Reshaping a nanobody against a glutaredoxin domain

A loop tryptophan, just ahead of a Cys-Pro-Trp-Cys motif, marks the binding site on the target, a glutaredoxin domain-containing protein. Every structure and binding effect described here is inferred by computation rather than measured.

Target sequence: MKVKVYSTEWCPWCTKVKEWLKENKVKFEEKNVGEDQKAAIEMIEKTGQRGVPVTIYTDKKGKENVIIGYNVAELEKIKG

Starting nanobody: DVQLVESGGGLVQAGGSLRLSCAASGFTFSNYAMYWGRQAPGKGREWVSGIDPDGDATAYASSVKGRFTISRDNAKNTLYLQMNNLKPEDTALYYCVKNKLDDLGTVQFGPEYNYWGQGTQVTVSS

In silico complex, binder last:
């Protein structure tokens, strides 16, 4: 399971997503789209999103799944 | 026109408390997440706290968590920030902030994607 969170420093809901992942013992990689232009382009190319947070996780079949924003119902799917 | 008018700032000793208010108009306040930001002397703007449209979900910067409480009164179109146990490093111009995006639980990065009030000054003396 690989989990990637696109975030910025000015992002209250990014903090909530990261807190949820930590509380649920989900390891994740953080990419700061405000400081890393390549990460911002990657996020837009993969998801069409220009806002953060965006969470991408790879499921057991190797398929990338995209969660837009702070959405606990969608985040719960990471566990299953 | 979106208008955000902050008040309640002032000079306070370390350990003290202040309550900030933001009067909002020009949009349907109850439909939007709202935020407090701040800018300390010689530094860039940083986020402080956010609250969703219904007031159910809140978020805080690590530097203020446990000391500050964001709240809203949708009947009065007013956003609040209760600041307790203030420290000299909390000295800043505090802004009421509305993001321009639809409410998807995301923010666009950059100041151009937000409406900002004029700010209210908080000064914490040691």
């Amino acid at each position: 399971m690989k989990v990637k969170v696109y975030s910025t420093e000015w992002c209250p809901w990014c903090t909530k997503v990261k807190e949820w992942l930590k509380e649920n013992k989900v390891k994740f990689e953080e990419k700061n789209v405000g400081e890393d232009q390549k990460a911002a382009i990657e996020m837009i190319e993969k998801t069409g999103q220009r806002g953060v947070p965006v969470t991408i996780y790879t499921d057991k079949k190797g398929k990338e799944n995209v969660i837009i924003g702070y959405n606990v119902a969608e985040l719960e799917k990471i566990k299953g | 026109d979106v208008q955000l008018v902050e008040s309640g700032g002032g000079l306070v000793q370390a350990g003290g408390s202040l309550r900030l208010s933001c009067a909002a108009s020009g949009f349907t306040f109850s439909n939007y997440a709202m935020y407090w930001g701040r800018q300390a002397p010689g530094k860039g703007r940083e986020w402080v706290s956010g609250i969703d449209p219904d007031g159910d979900a809140t978020a805080y910067a690590s530097s203020v968590k446990g000391r500050f409480t964001i709240s809203r009164d949708n009947a009065k179109n007013t956003l609040y920030l209760q600041m307790n146990n203030l420290k000299p490093e909390d000295t800043a111009l505090y802004y009421c902030v509305k993001n321009k995006l639809d409410d998807l639980g995301t923010v666009q990065f950059g100041p151009e994607y937000n409406y900002w009030g004029q700010g209210t000054q908080v000064t914490v003396s040691s």

Numbering runs sequentially along each chain, without an antibody scheme. That tryptophan, target W10, is surrounded by binder Y35, W47, V97 and W116. The binder's CDR2 lies against the target helix bearing P12, W13 and K16, while its CDR3 forms backbone hydrogen bonds with target V52 and Y70. Each trial makes replacements in the baseline, the best binder so far.

1. I51->D + T58->Y + G105->L in the binder has a neutral influence on predicted binding. In the baseline, I51 grazes target W13, while T58 and G105 hydrogen-bond through their backbones to target K16 and Y70. Such bonds can survive a change of side chain, but the variant cannot be placed reliably enough to tell. The starting design remains the baseline.

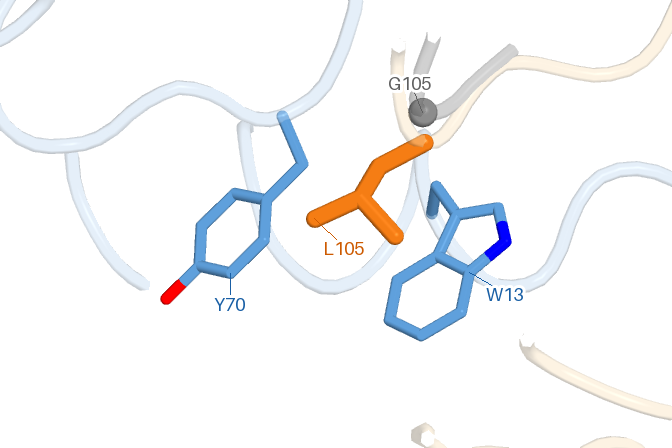
G105->L near target W13 and Y70, with the old side chain gray, the new one orange and target residues blue. Here and below, any dashes link polar atoms that lie close in one sampled model; the description keeps to bonds found in a majority of the models.

2. The A59->F + V97->I variant is predicted to engage the target less strongly than the baseline does. Binder A59 sits against target P12, W13 and K16, and V97 against target W10. Larger side chains may crowd these contacts, though the variant has no dependable structure to show it. Neither replacement is kept.

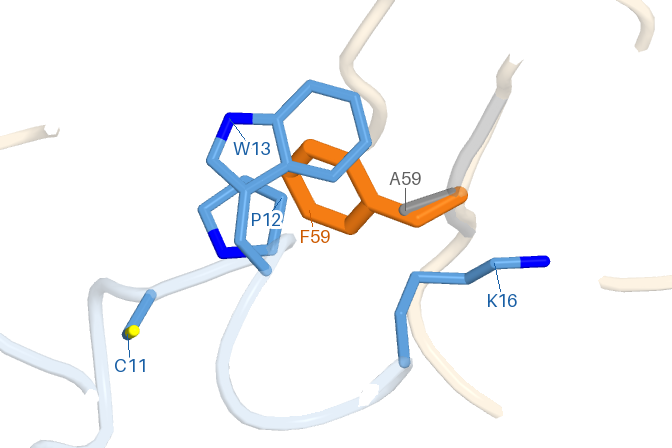
A59->F, with the variant laid onto the earlier design's pose, beside target C11, P12, W13 and K16.

3. Consider A59->I + L104->M + T106->I, which tends to worsen modelled binding. Beforehand, binder L104 only brushes target G69, and T106 rests on target G51, V52 and I68. Enlarging A59 against the helix is again a possible cause, but with three replacements and an uncertain pose, none can be singled out. The baseline stands.

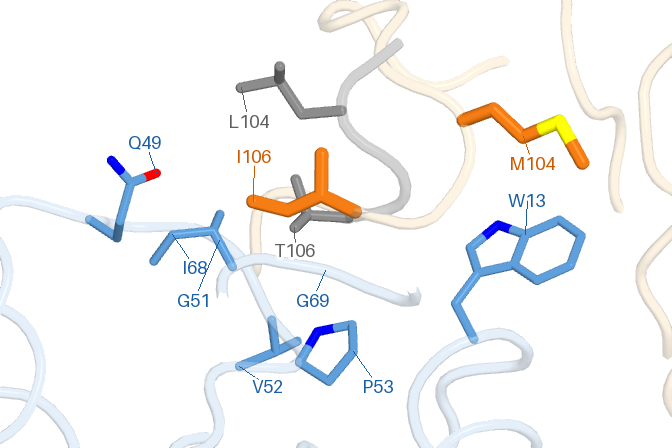
T106->I and L104->M, with target residues including G51, V52, I68 and G69.

4. For the A59->L + F109->N variant, the computed result is a loss of binding relative to the baseline. Binder F109 lies against target T8 and V33, a largely nonpolar surface that a small, polar asparagine would probably cover poorly. Bulk at position 59 could also contribute. No reliable pose separates these explanations, and the pair is dropped.

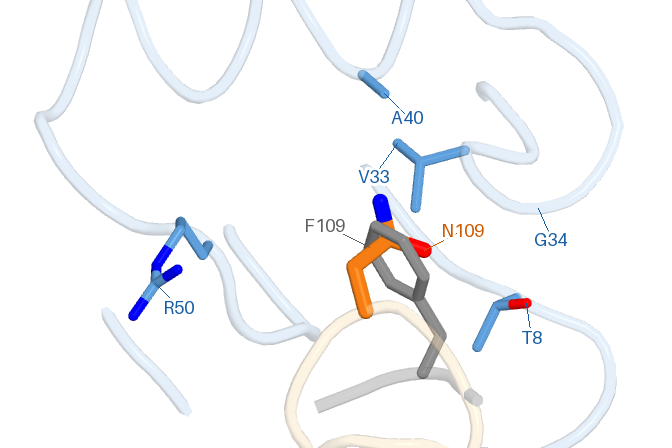
F109->N, with target T8, V33, G34, A40 and R50.

5. The T58->P variant's predicted affinity is maintained. Proline keeps the backbone hydrogen bond to target K16, suggesting that the threonine side chain matters little. Elsewhere, binder A57 and A59 lose contact with target W13, and binder V107 with target C11, at no evident cost. The baseline keeps T58.

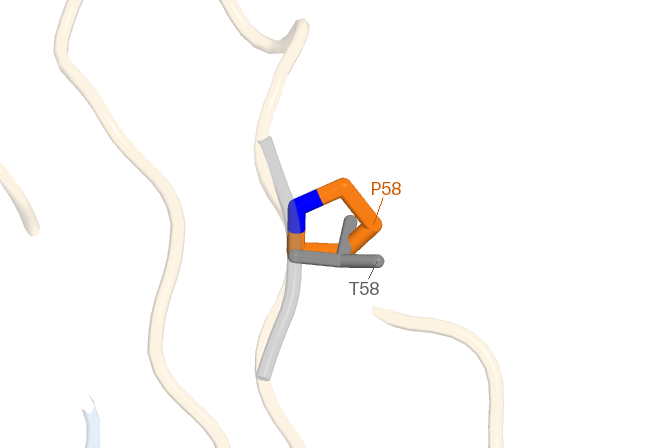
T58->P, with no target residue close enough to be drawn.

6. If we introduce G50->Y, we can expect looser binding. Binder G50 lightly touches target P12 and W13. Glycine can occupy places with no room for a side chain, so a tyrosine ring may collide with the helix, although the variant's placement is unresolved. Glycine stays.

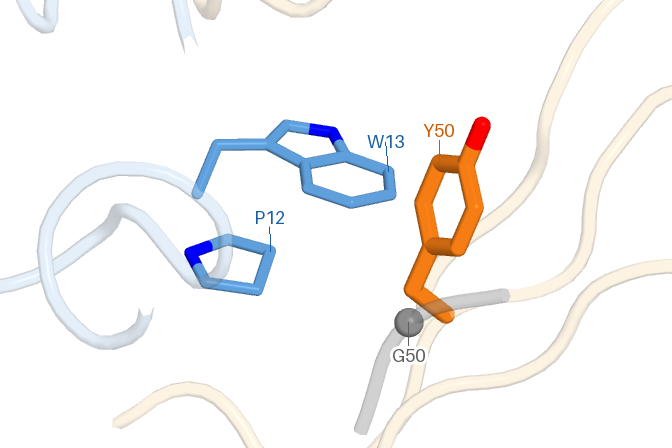
G50->Y, with target P12 and W13.

7. Y35->D + T106->V + F109->M is predicted to disfavor binding. Binder Y35 contacts target W10, P12 and W13 and hydrogen-bonds to W13, so aspartate would put a charge among nonpolar rings. The other replacements alter side chains facing target V52 and V33, and without a trustworthy pose they cannot be excluded as causes. All three are discarded.

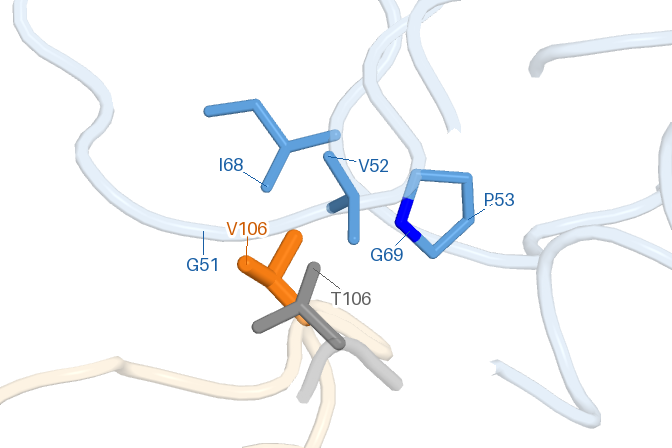
T106->V, with target G51, V52, P53, I68 and G69.

8. The I51->D variant is modelled to engage the target about as strongly as the baseline does. Both isoleucine and aspartate merely skim target W13. This marginal role probably explains why exchanging a hydrocarbon side chain for a charged one matters so little here. I51 is retained.

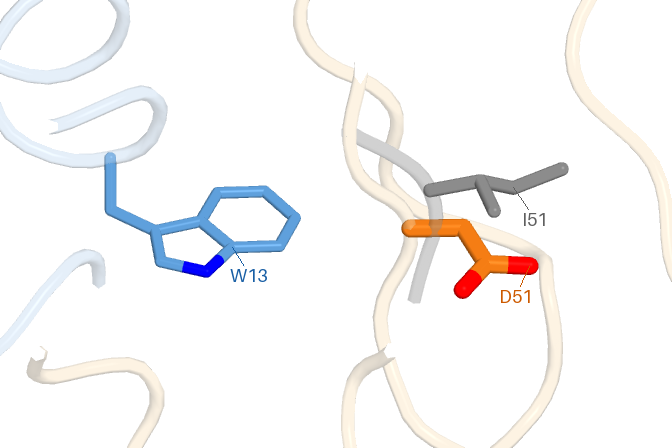
I51->D, with target W13.

9. Consider F109->L + Y113->F + N114->W, which tends to improve predicted binding. Binder L109 keeps its contacts with target T8 and V33 and adds R50 and V52. Binder W114 lies against target W10, which asparagine hardly reaches, while position 113 makes no lasting contact in either form. Broader nonpolar contact plausibly explains the gain, though the individual shares are unknown. This variant becomes the baseline.

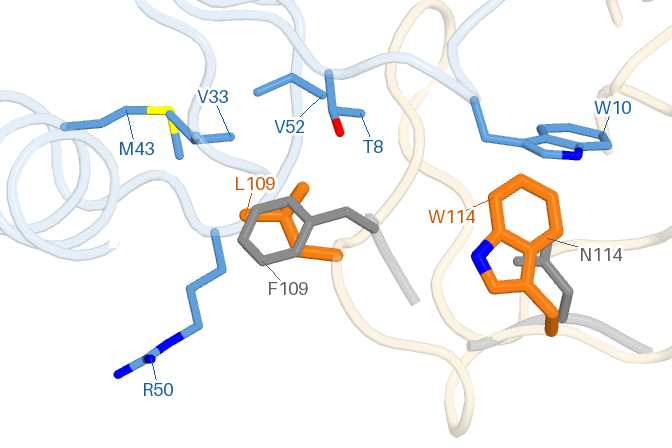
F109->L and N114->W, with target T8, W10, V33, M43, R50 and V52.

10. When binding is computed for I51->V + V107->I, the result is parity with the baseline. Binder position 51 still only grazes target W13. I107 preserves valine's contact with target C11 and its backbone bond to target V52, and adds packing against V52. That extra contact brings no clear benefit, so the baseline is unchanged.

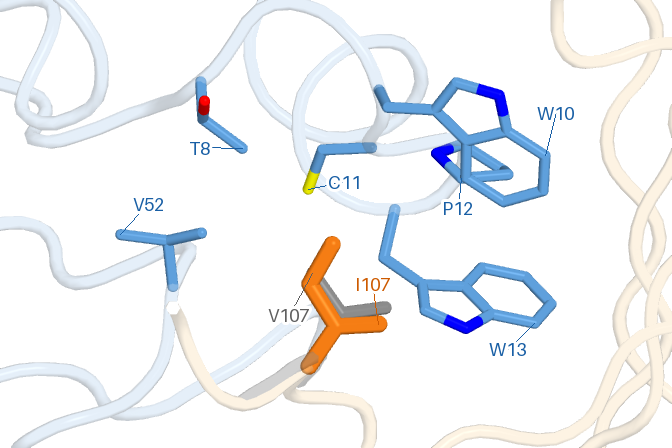
V107->I, with target T8, W10, C11, P12, W13 and V52.

11. The G50->R + V107->S variant's predicted affinity decreases sharply. Arginine puts a long, charged side chain where glycine approaches target P12 and W13, and serine removes the nonpolar group that covers target C11. Crowding at position 50 would agree with trial 6, but no reliable pose emerges and either replacement could be responsible. Both are dropped.

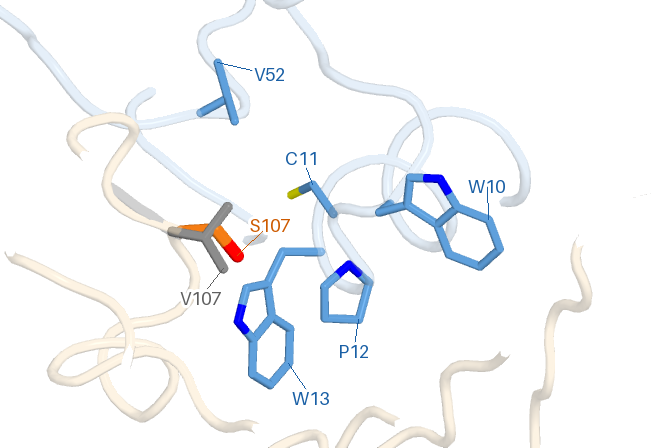
V107->S, with target W10, C11, P12, W13 and V52.

12. If we introduce G105->D, what we see is looser modelled binding. Aspartate keeps the backbone bond to target Y70 and gains contact with target W13 and Y70, so lost contacts do not explain the result. Shielding a carboxylate from water beside aromatic rings may cost more than the packing returns, or the loop may need glycine's flexibility. G105 stays.

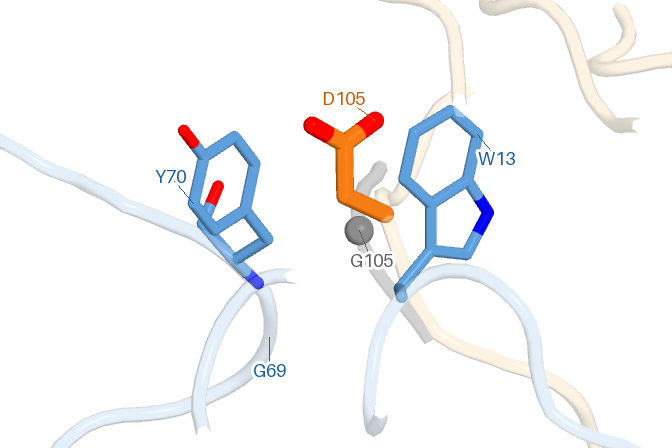
G105->D, with target W13, G69 and Y70.

13. A57->V + T106->M favors predicted binding. The binder shifts, and position 57 moves from target W13 and Y70 to P12, T15 and K16. M106 contacts target G51 as well as V52 and I68, which threonine touches in the baseline. Binder D52 gains a salt bridge to target K16, G50 a backbone bond to target W10, and A33 a contact with target W13. Meanwhile, binder Y35 lets go of target W13, and W47 loses its hydrogen bond to target E9. The gain may reflect this whole rearrangement, and both replacements enter the baseline.

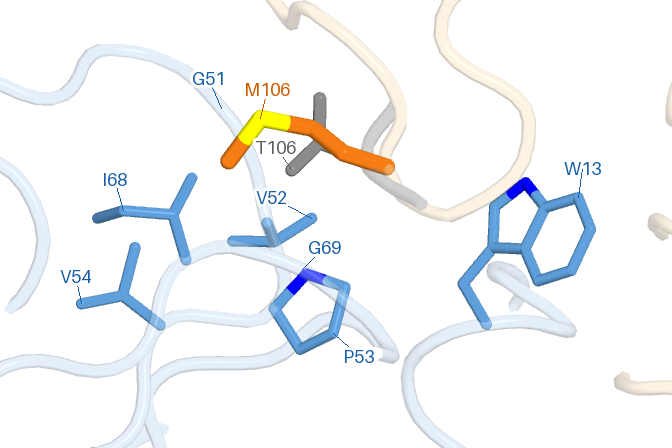
T106->M, with target residues including G51, V52, I68 and G69.

14. The L104->Q variant is predicted to engage the target far less strongly than the baseline does. Neither side chain touches the target consistently, so direct contacts offer no explanation. The pose moves, however: binder G50 and D52 lose their bonds to target W10 and K16, although Y35 regains target W13. Leucine may help shape CDR3, and it is kept.

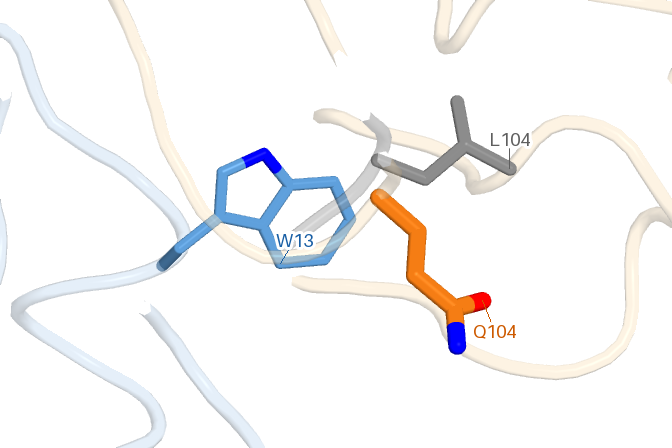
L104->Q, with target W13.

15. Consider Q108->Y, which tends to improve computed binding. Glutamine and tyrosine both make only glancing contact with target R50 and G51. An aromatic ring can lie favorably along an arginine, but the contacts here do not establish that as the reason. Y108 joins the baseline.

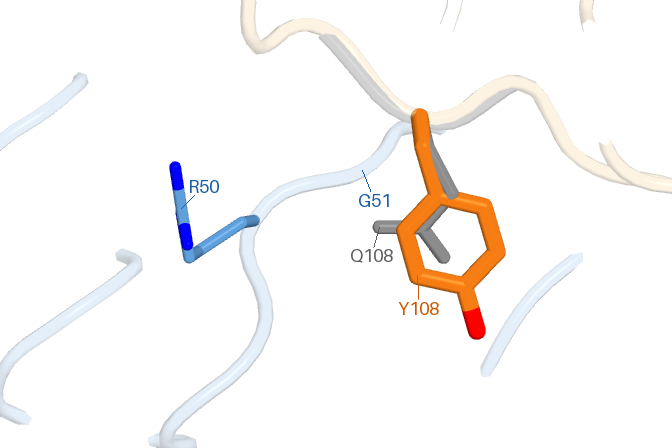
Q108->Y, with target R50 and G51.

16. For Y35->V + F113->H, the predicted result is a loss of binding relative to the baseline. V35 still meets target W10 and P12, while H113 gives up a faint contact with target R50. The binder repositions, gaining W47 contacts with target E9 and P12 but losing the G50 and D52 bonds to target W10 and K16. Valine may fill tyrosine's space poorly, though its effect is not isolated. Neither replacement is carried forward.

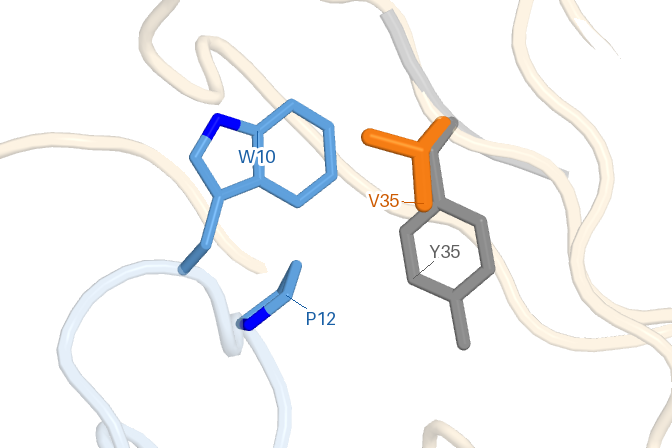
Y35->V, with the old binder laid onto the new pose, beside target W10 and P12.

17. The V57->Q + L109->W variant's predicted affinity increases. In the baseline, L109 contacts target W10 and V52 and forms a backbone bond with target R50. W109 instead spreads across target T8, V33, M43, R50, G51 and V52, suggesting a pocket suited to a broad ring. Q57 leaves target P12, T15 and K16 for W13 and Y70. As the pose shifts, binder Y35 and W47 recover their hydrogen bonds to target W13 and E9, while those gained by G50 and D52 in trial 13 disappear. The two replacements are adopted together.

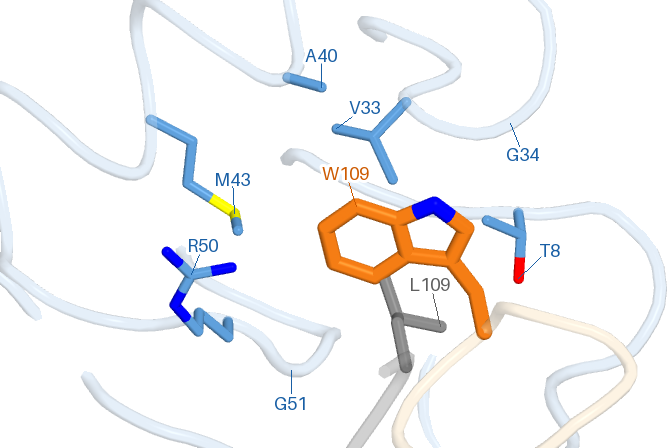
L109->W, with target T8, V33, G34, A40, M43, R50 and G51.

The best design is that of trial 17, which differs from the start by A57->Q + T106->M + Q108->Y + F109->W + Y113->F + N114->W. Its interface is modelled with confidence, and its predicted binding is far better than the starting nanobody's.

Final sequence: DVQLVESGGGLVQAGGSLRLSCAASGFTFSNYAMYWGRQAPGKGREWVSGIDPDGDQTAYASSVKGRFTISRDNAKNTLYLQMNNLKPEDTALYYCVKNKLDDLGMVYWGPEFWYWGQGTQVTVSS

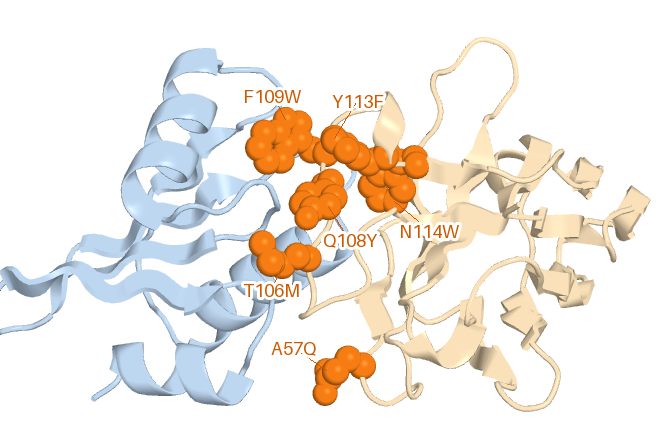
The final complex, with the target pale blue, the binder pale orange and side chains that differ from the start as orange spheres.

The predictions favor a binder that surrounds target W10 with nonpolar side chains: aromatic Y35, W47, W114 and W116, alongside V97. They favor a CDR3 held by backbone bonds from G105 and V107 to target Y70 and V52, with M106 against target I68, Y108 beside target R50 and W109 reaching target V33 and M43. Of the adopted replacements, only Q108->Y is tested alone. Along the target helix, the binder's T58 backbone bonds to K16, and its K65 pairs with E19.

Binder positions 51 and 58 appear tolerant. Elsewhere, the predictions favor keeping leucine at 104 and glycine at 50 and 105. Less certainly, since the evidence comes from combined replacements, they argue against bulk at 59, loss of the ring at 35, and small polar side chains at 107 or 109.